# A minibinder against 5-formyltetrahydrofolate cyclo-ligase

The target, 5-formyltetrahydrofolate cyclo-ligase from Gammaproteobacteria: MTASERKEEQRRELIRRRLALDEGQRERADAAISGAVRRLVDELDFGIIAGFVAHRGEPDLSAALSWLDEEDRAVLLPVVRDLDMHFRRWRPDAAMKANRFGIPEPVGSEGFAPAQIDLVLMPLVGFAADGARLGMGAGFYDRAFAFRHGRPDDLPRLVGVAYAVQEAESLPVDDWDVPLDGIITEQGLRWFE

The starting minibinder, 63 residues long: MSKEELEIIEKKLEEKIEETKEKIKILKEKGISKESPEGDKALLDLNFAKFDLRKVRMELAKF

Predicted starting complex, target first:
């Protein structure tokens, strides 16, 4: 089995685990995740946070993002153009338009450079204890944050957001994959170092 | 950049943060919404100044 085939098999299995959570498990986990996001942002006094809109069973950050906006943080969401990812300002009443993947994006708001962000909350399919992550395979976050290579401990902090069942014993890593600084699950925040 | 230069920048950013907080307080007292252009700019100014202060403090920690 090739490395590419192994990645695809792991991706399918981890997505299956994520989708198998029932609604009550998701609601409790999403509440705990939102609480952990709130605590992280408060503890480090981060002001510019990129989140995401949940897709295909990802954790629902809606409560955390609304709270961050209410507490005078600048909340950003990704906007995909061709092969690139940009970030635009979001508020709860923002005009939104689905992209080609069916994911809502803010329209008409101002863009932010990735290097101006304090914290990026990243969706993922799987993660491992060494900070390896497995995404959907399109490489959008890896390209947008490639400048973090060679700059450990710099901003933005790259924190994955996932359910605990998405932890794998090991994951294949490519040289160009941007590593996670930490992970938030319903079990709390964990920093990788 | 020298430690002394970074310390000067740190103090200037701390002053800017306090000035911007006061600006936000005044806008609230006037009933100016944080969603307005003036209110939004003040909040962004605060958040960018905090970002810059974090970067400066990270550099200072290397000394």
């Amino acid at each position: 089995m090739t490395a590419s085939e192994r990645k695809e098999e792991q991706r399918r299995e981890l997505i299956r685990r994520r989708l198998a959570l029932d609604e009550g498990q998701r609601e409790r986990a999403d509440a705990a995740i939102s609480g952990a996001v709130r605590r992280l942002v408060d503890e480090l006094d981060f002001g510019i946070i990129a989140g995401f809109v949940a897709h295909r069973g990802e954790p629902d950050l809606s409560a955390a993002l609304s709270w961050l906006d209410e507490e005078d943080r600048a909340v950003l969401l990704p906007v995909v153009r061709d092969l690139d990812m940009h970030f635009r300002r979001w508020r709860p009443d923002a005009a939104m338009k689905a992209n080609r993947f069916g994911i809502p994006e803010p329209v008409g708001s101002e863009g932010f450079a990735p290097a101006q962000i304090d914290l990026v909350l990243m969706p993922l399919v799987g993660f491992a204890a060494d900070g390896a992550r497995l995404g959907m395979g399109a490489g959008f976050y890896d390209r947008a944050f490639a400048f973090r290579h060679g700059r450990p401990d710099d901003l933005p902090r790259l924190v994955g957001v996932a359910y605990a069942v998405q932890e794998a014993e090991s994951l294949p890593v490519d040289d160009w994959d941007v590593p996670l600084d930490g992970i938030i699950t319903e079990q709390g925040l964990r920093w990788f170092e | 950049m020298s430690k002394e230069e970074l310390e000067i920048i740190e103090k200037k950013l701390e002053e800017k943060i306090e000035e911007t907080k006061e600006k936000i307080k005044i806008l609230k007292e006037k009933g100016i919404s944080k969603e307005s252009p003036e209110g939004d700019k003040a909040l962004l100014d605060l958040n960018f100044a905090k970002f810059d202060l974090r970067k400066v403090r990270m550099e200072l920690a290397k000394f």

The target site is rich in acidic residues, including Asp45, Asp69, Glu70, Asp72, Asp118 and Asp154. Alongside them lie the hydrophobic Phe46, Ile48, Phe112 and Leu155, and the basic Arg89 and Arg91. The binder meets this surface mainly with its second helix and the loop leading into it.

Every structure here is a prediction, and every outcome is computed rather than measured. Each variant is built on the incumbent, the best design so far, and compared with it.

## The loop and its neighbours

Q: Binder Glu35, in the loop, rests against target Arg91. What does E35Q do?

A: Predicted binding is about the same, and the incumbent stays. Gln35 only grazes Arg91, which suggests that this contact contributes little.

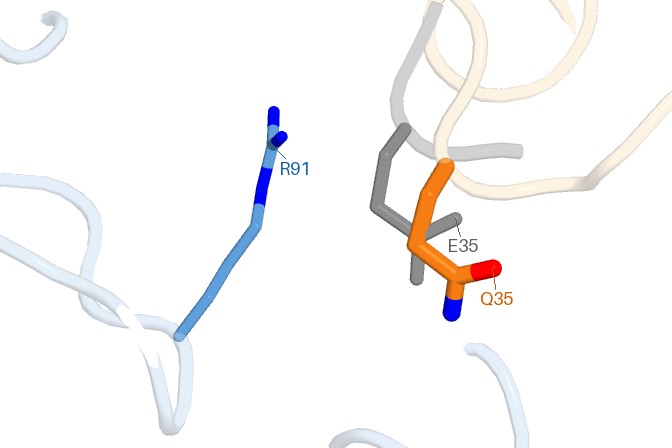
E35Q beside target Arg91, with the old side chain in gray, the new one in orange and target residues in blue. Only one of the repeated predictions is pictured each time, with dashes for its possible hydrogen bonds; the description keeps to bonds found in a majority of the models.

Q: Binder Lys34 hydrogen-bonds to the backbone of target Asp69 and Glu70 and forms a salt bridge with Asp72. What about K34R?

A: The modelled interaction gets stronger, and this variant becomes the incumbent. Arg34 gives up the Glu70 bond but bridges to both Asp69 and Asp72, while its backbone bonds to target Arg91. Its broad guanidinium group probably serves the acidic cluster better than lysine's single amine, despite Arg91's nearby positive charge.

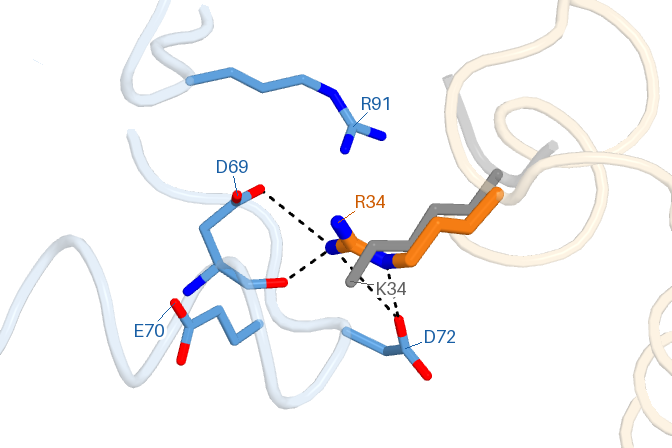
K34R with target Asp69, Glu70, Asp72 and Arg91.

Q: Binder Glu35 and Leu44 touch target Arg91 and Arg89, respectively. Binder Asp40 pairs with both arginines, and binder Lys50 with target Asp45. How does E35G+D40G+L44F+K50R fare?

A: It is predicted to bind far more weakly and is dropped. No reliable bound arrangement emerges, so the new contacts are unknown. Losing Asp40's salt bridges and putting flexible glycine in a helix are plausible causes, but neither is tested separately.

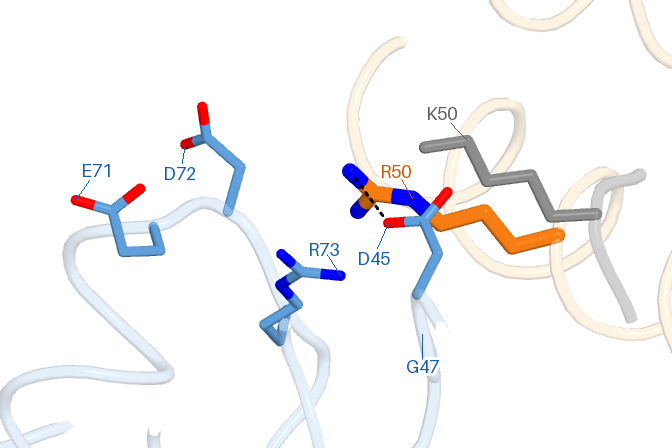
K50R with target Asp45, Gly47, Glu71, Asp72 and Arg73.

## The second helix near target Asp118 and Leu155

Q: Binder Arg54 bonds to the backbone of target Asp45, lies against Phe46 and pairs with Asp118. What follows from R54S?

A: The modelled interface deteriorates sharply, so Arg54 stays. The variant cannot be placed on the target with confidence. Serine, short and uncharged, probably cannot reach the partners that arginine spans.

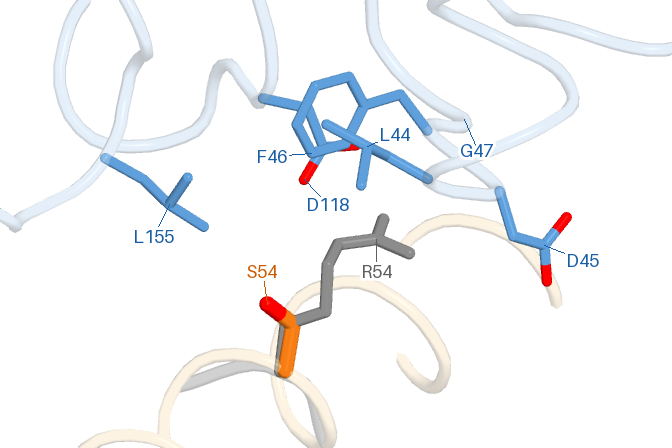
R54S laid onto the incumbent's pose, near target Asp45, Phe46, Asp118 and Leu155.

Q: Binder Met58 sits against target Asp154 and Leu155. Does M58I make a difference?

A: The change is predicted to strengthen binding and is carried forward. Ile58 touches the same residues, so the contacts alone do not explain the gain. A less flexible hydrophobic side chain may cost less to hold in place.

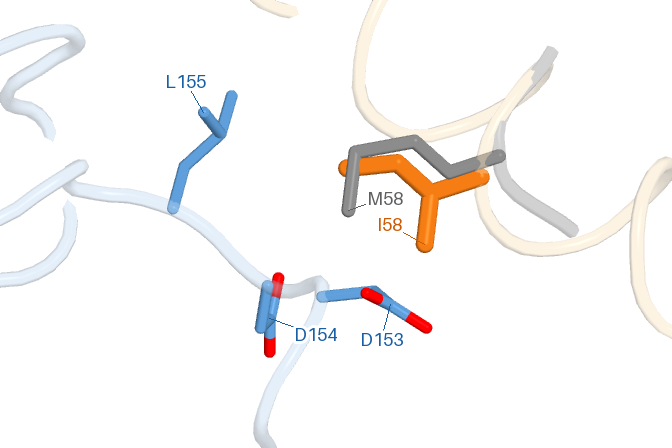
M58I beside target Asp153, Asp154 and Leu155.

Q: Binder Phe51 nestles among target Gln116, Ile117, Asp118 and Leu155. What happens with F51H?

A: The modelled interaction holds level, and the incumbent keeps Phe51. His51 loses the Ile117 contact but hydrogen-bonds to Asp118 and the backbone of target Ala115 and Gln116. These bonds may just repay the cost of taking a polar ring out of water.

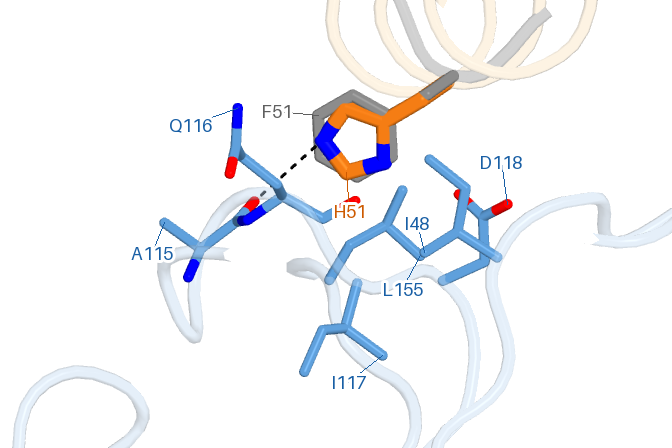
F51H among target Ala115, Gln116, Ile117, Asp118 and Leu155.

Q: Binder Ile17 and Leu46 have no consistent target contact, Leu43 touches target Asp72, and Phe51 sits as before. What does I17V+L43I+L46H+F51H do?

A: This variant is predicted to bind more tightly, and all four changes enter the incumbent. Val17 and His46 still lack a steady partner, Ile43 stays on Asp72, and His51 again makes its hydrogen bonds. Binder Arg54 gains a bond to the backbone of target Leu44, while binder Lys50 comes near the like charge of target Arg73.

Since F51H alone is neutral, the gain seems to need at least one of its companions, perhaps through a small shift in how the helix sits.

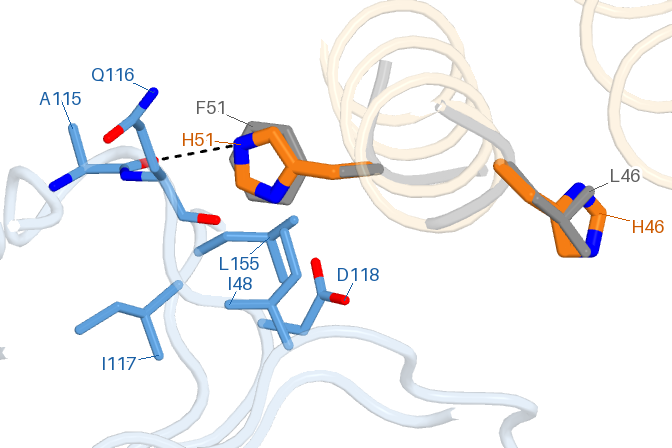
F51H and L46H, with target Ala115, Gln116, Asp118 and Leu155.

Q: Binder Ile24 grazes target Asp72, and binder Glu35 lies near target Asp93. Binder Phe48 covers target Ile48, Phe112 and Gln116, while binder Arg54 engages target Leu44, Asp45, Phe46, Asp118 and Leu155. What comes of I24L+E35A+F48Q+R54K?

A: Predicted binding hardly moves, and the incumbent stands. Leu24 still grazes Asp72, Ala35 sheds the like-charge pairing with Asp93, and Gln48 trades aromatic packing for a hydrogen bond to Gln116. Lys54 loses the Asp118 salt bridge but keeps the backbone bonds and packing. A long, positive side chain may be enough there, though gains and losses could be cancelling.

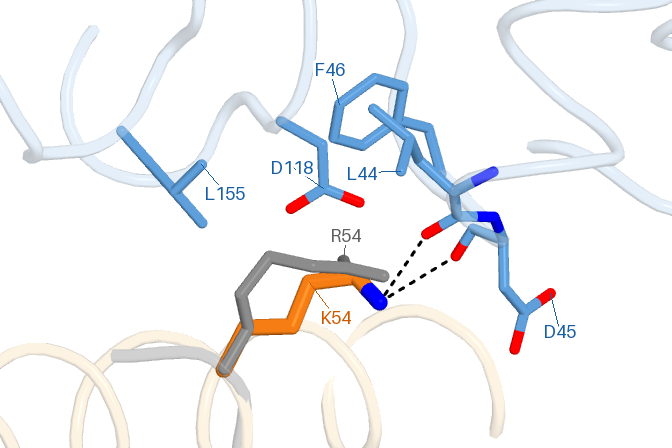
R54K with target Leu44, Asp45, Phe46, Asp118 and Leu155.

## Around target Asp69 and Asp72

Q: Binder Arg34 bridges target Asp69 and Asp72, and binder Ile43 touches Asp72. Binder Asn47 bonds to the backbone of target Gly47 and Asp72, and binder Lys55 pairs with target Asp154. How does R34K+I43L+N47F+K55E compare?

A: The modelled interaction gets much weaker, and nothing is kept. Lys34 loses Asp69, Leu43 stays on Asp72, and Phe47 packs without hydrogen bonds. Glu55 forfeits the salt bridge and brings negative charge to an acidic patch. The lost polar contacts probably add up, with the return to Lys34 undoing an earlier gain.

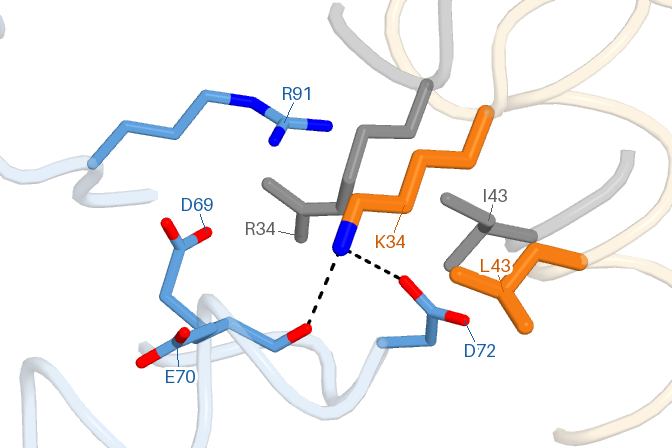
R34K and I43L near target Asp69, Glu70, Asp72 and Arg91.

Q: Binder Lys28, in the first helix, joins Arg34 in pairing with target Asp72. Binder Arg54 pairs with target Asp118, and binder Ile58 touches target Asp154 and Leu155. What about K28Q+R34Q+R54N+I58L?

A: Together these changes are predicted to weaken binding greatly, so the incumbent remains. Leu58 keeps the same partners, but Gln28 and Asn54 only brush the target, and Gln34 retains just its backbone bond to target Arg91. Removing three positive charges from opposite an acidic surface is the likely cause, though their shares are unknown.

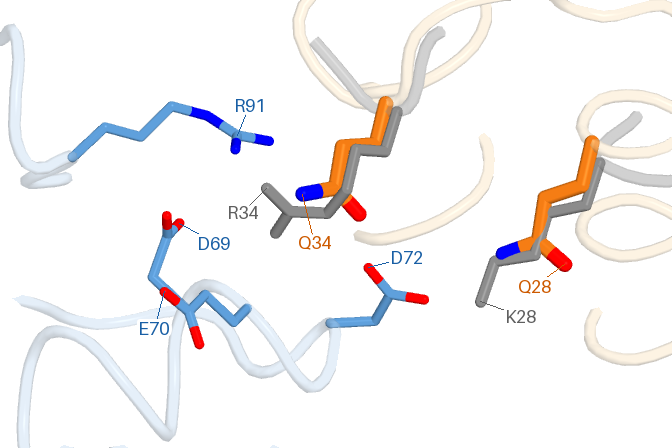
R34Q and K28Q near target Asp69, Glu70, Asp72 and Arg91.

Q: Binder Arg34 and Ile43 both meet target Asp72, binder Leu44 lies on target Arg89 and Phe112, and binder Lys50 pairs with target Asp45. What does R34W+I43M+L44I+K50A bring?

A: The modelled interface deteriorates badly, and the variant is set aside. Trp34 rests on target Asp69 and Arg91 without salt bridges, and Met43 touches Asp72 and target Arg73. Ile44 makes only glancing contacts, and Ala50 has no steady partner. Hydrophobic contact apparently fails to replace the charge pairs, and looser packing at binder position 44 may add to the loss.

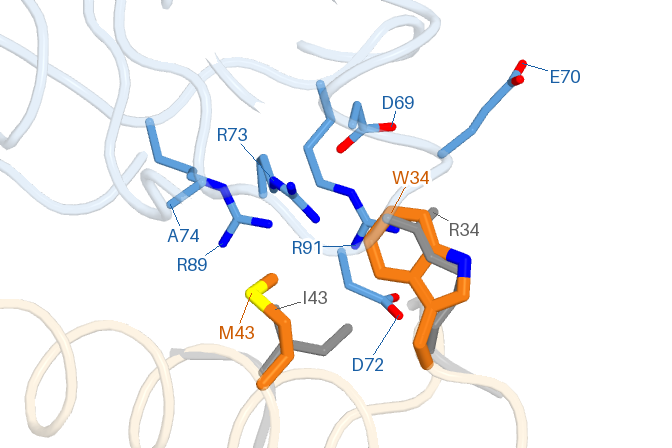
R34W and I43M with target Asp69, Asp72, Arg73 and Arg91.

Q: Binder Ile24, in the first helix, only just reaches target Asp72. What is the effect of I24S?

A: Predicted binding stays much the same, and Ile24 is retained. Ser24 has no steady target contact, while binder Glu59 gains a salt bridge with target Arg151. Position 24 seems peripheral to the interface.

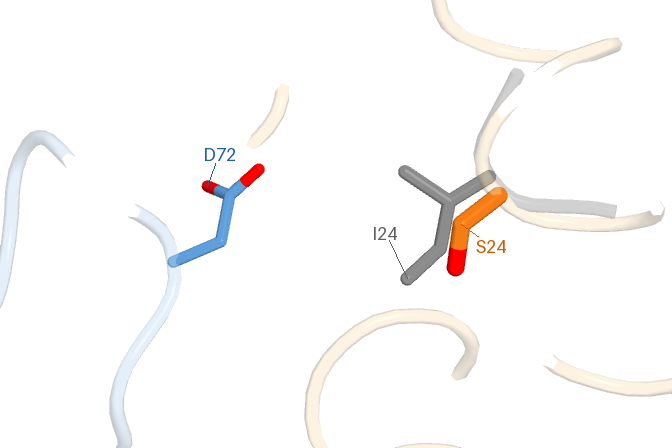
I24S beside target Asp72.

Q: Binder Asn47 lies against target Gly47 and Ile48 and bonds to the backbone of Gly47 and Asp72. How does N47S fare?

A: The modelled interaction is essentially unchanged, leaving the incumbent in place. Ser47 loses the Asp72 bond but keeps the Gly47 bond and the packing, so a smaller polar side chain appears sufficient.

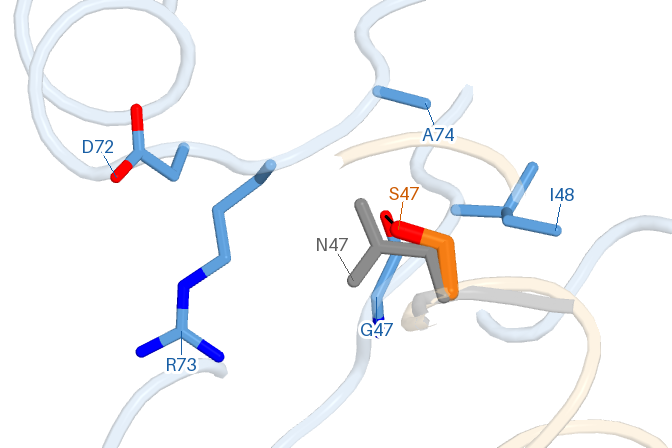
N47S with target Gly47, Ile48, Asp72, Arg73 and Ala74.

Q: Binder Ile43 leans on target Asp72. What happens with I43H?

A: There is no clear shift in predicted binding, and Ile43 stays. His43 also touches Asp72, although binder Lys28 loses its salt bridge there and binder Arg34 loses some contacts. Binder His51 gains contact with target Ile117. The interface seems able to absorb this rearrangement.

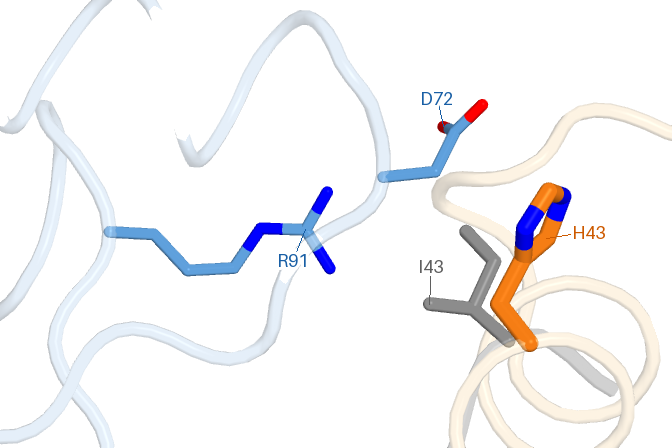
I43H beside target Asp72 and Arg91.

## The patch at target Arg89 and Phe112

Q: Binder Leu44 sits against target Arg89 and Phe112. What does L44F do on its own?

A: The variant is predicted to bind more weakly, so the incumbent keeps leucine. Phe44 holds both contacts and adds target Ala74, but binder Lys50 loses its packing against target Asp45. The larger ring may nudge the helix out of its preferred position.

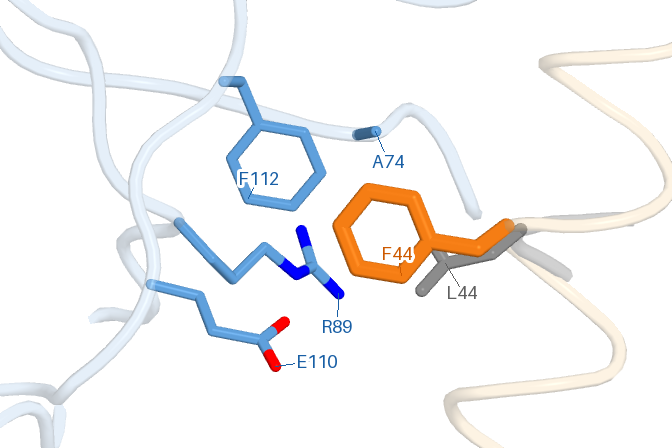
L44F with target Ala74, Arg89, Glu110 and Phe112.

## The whole interface

The best design carries I17V+K34R+L43I+L46H+F51H+M58I. It is predicted to bind far more tightly than the starting design, and its interface is modelled with confidence.

Its sequence: MSKEELEIIEKKLEEKVEETKEKIKILKEKGISRESPEGDKAILDHNFAKHDLRKVRIELAKF

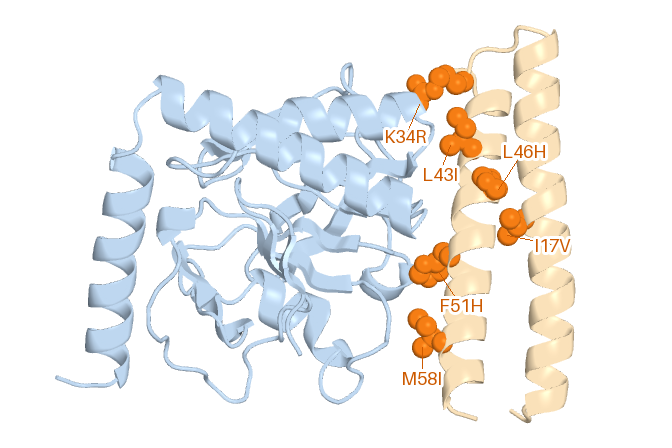
The final complex, with the target in pale blue, the binder in pale orange and side chains that differ from the start as orange spheres.

Above all, the predictions favor long, positive binder side chains facing the target's acidic groups. The clearest cases are Arg34, which outdoes lysine at target Asp69 and Asp72, and Arg54, which reaches target Asp118 and nearby backbone. Lysine at 54 appears tolerable in combination. Binder Lys28, Lys50 and Lys55 add salt bridges, and binder Asp40 complements the target's arginines, though none of these is tested alone.

Between the charges, the models favor medium-sized aliphatic residues on the binder: leucine over phenylalanine at 44, and isoleucine over methionine at 58. Position 47 suits a small hydrogen-bonding residue, and 51 accepts phenylalanine or histidine. Binder Phe48 supplies aromatic packing but may be replaceable, while positions 24, 35 and 43 look permissive.

The predictions argue against a short side chain at binder position 54, extra bulk at 44, and combinations that strip away several salt bridges at once.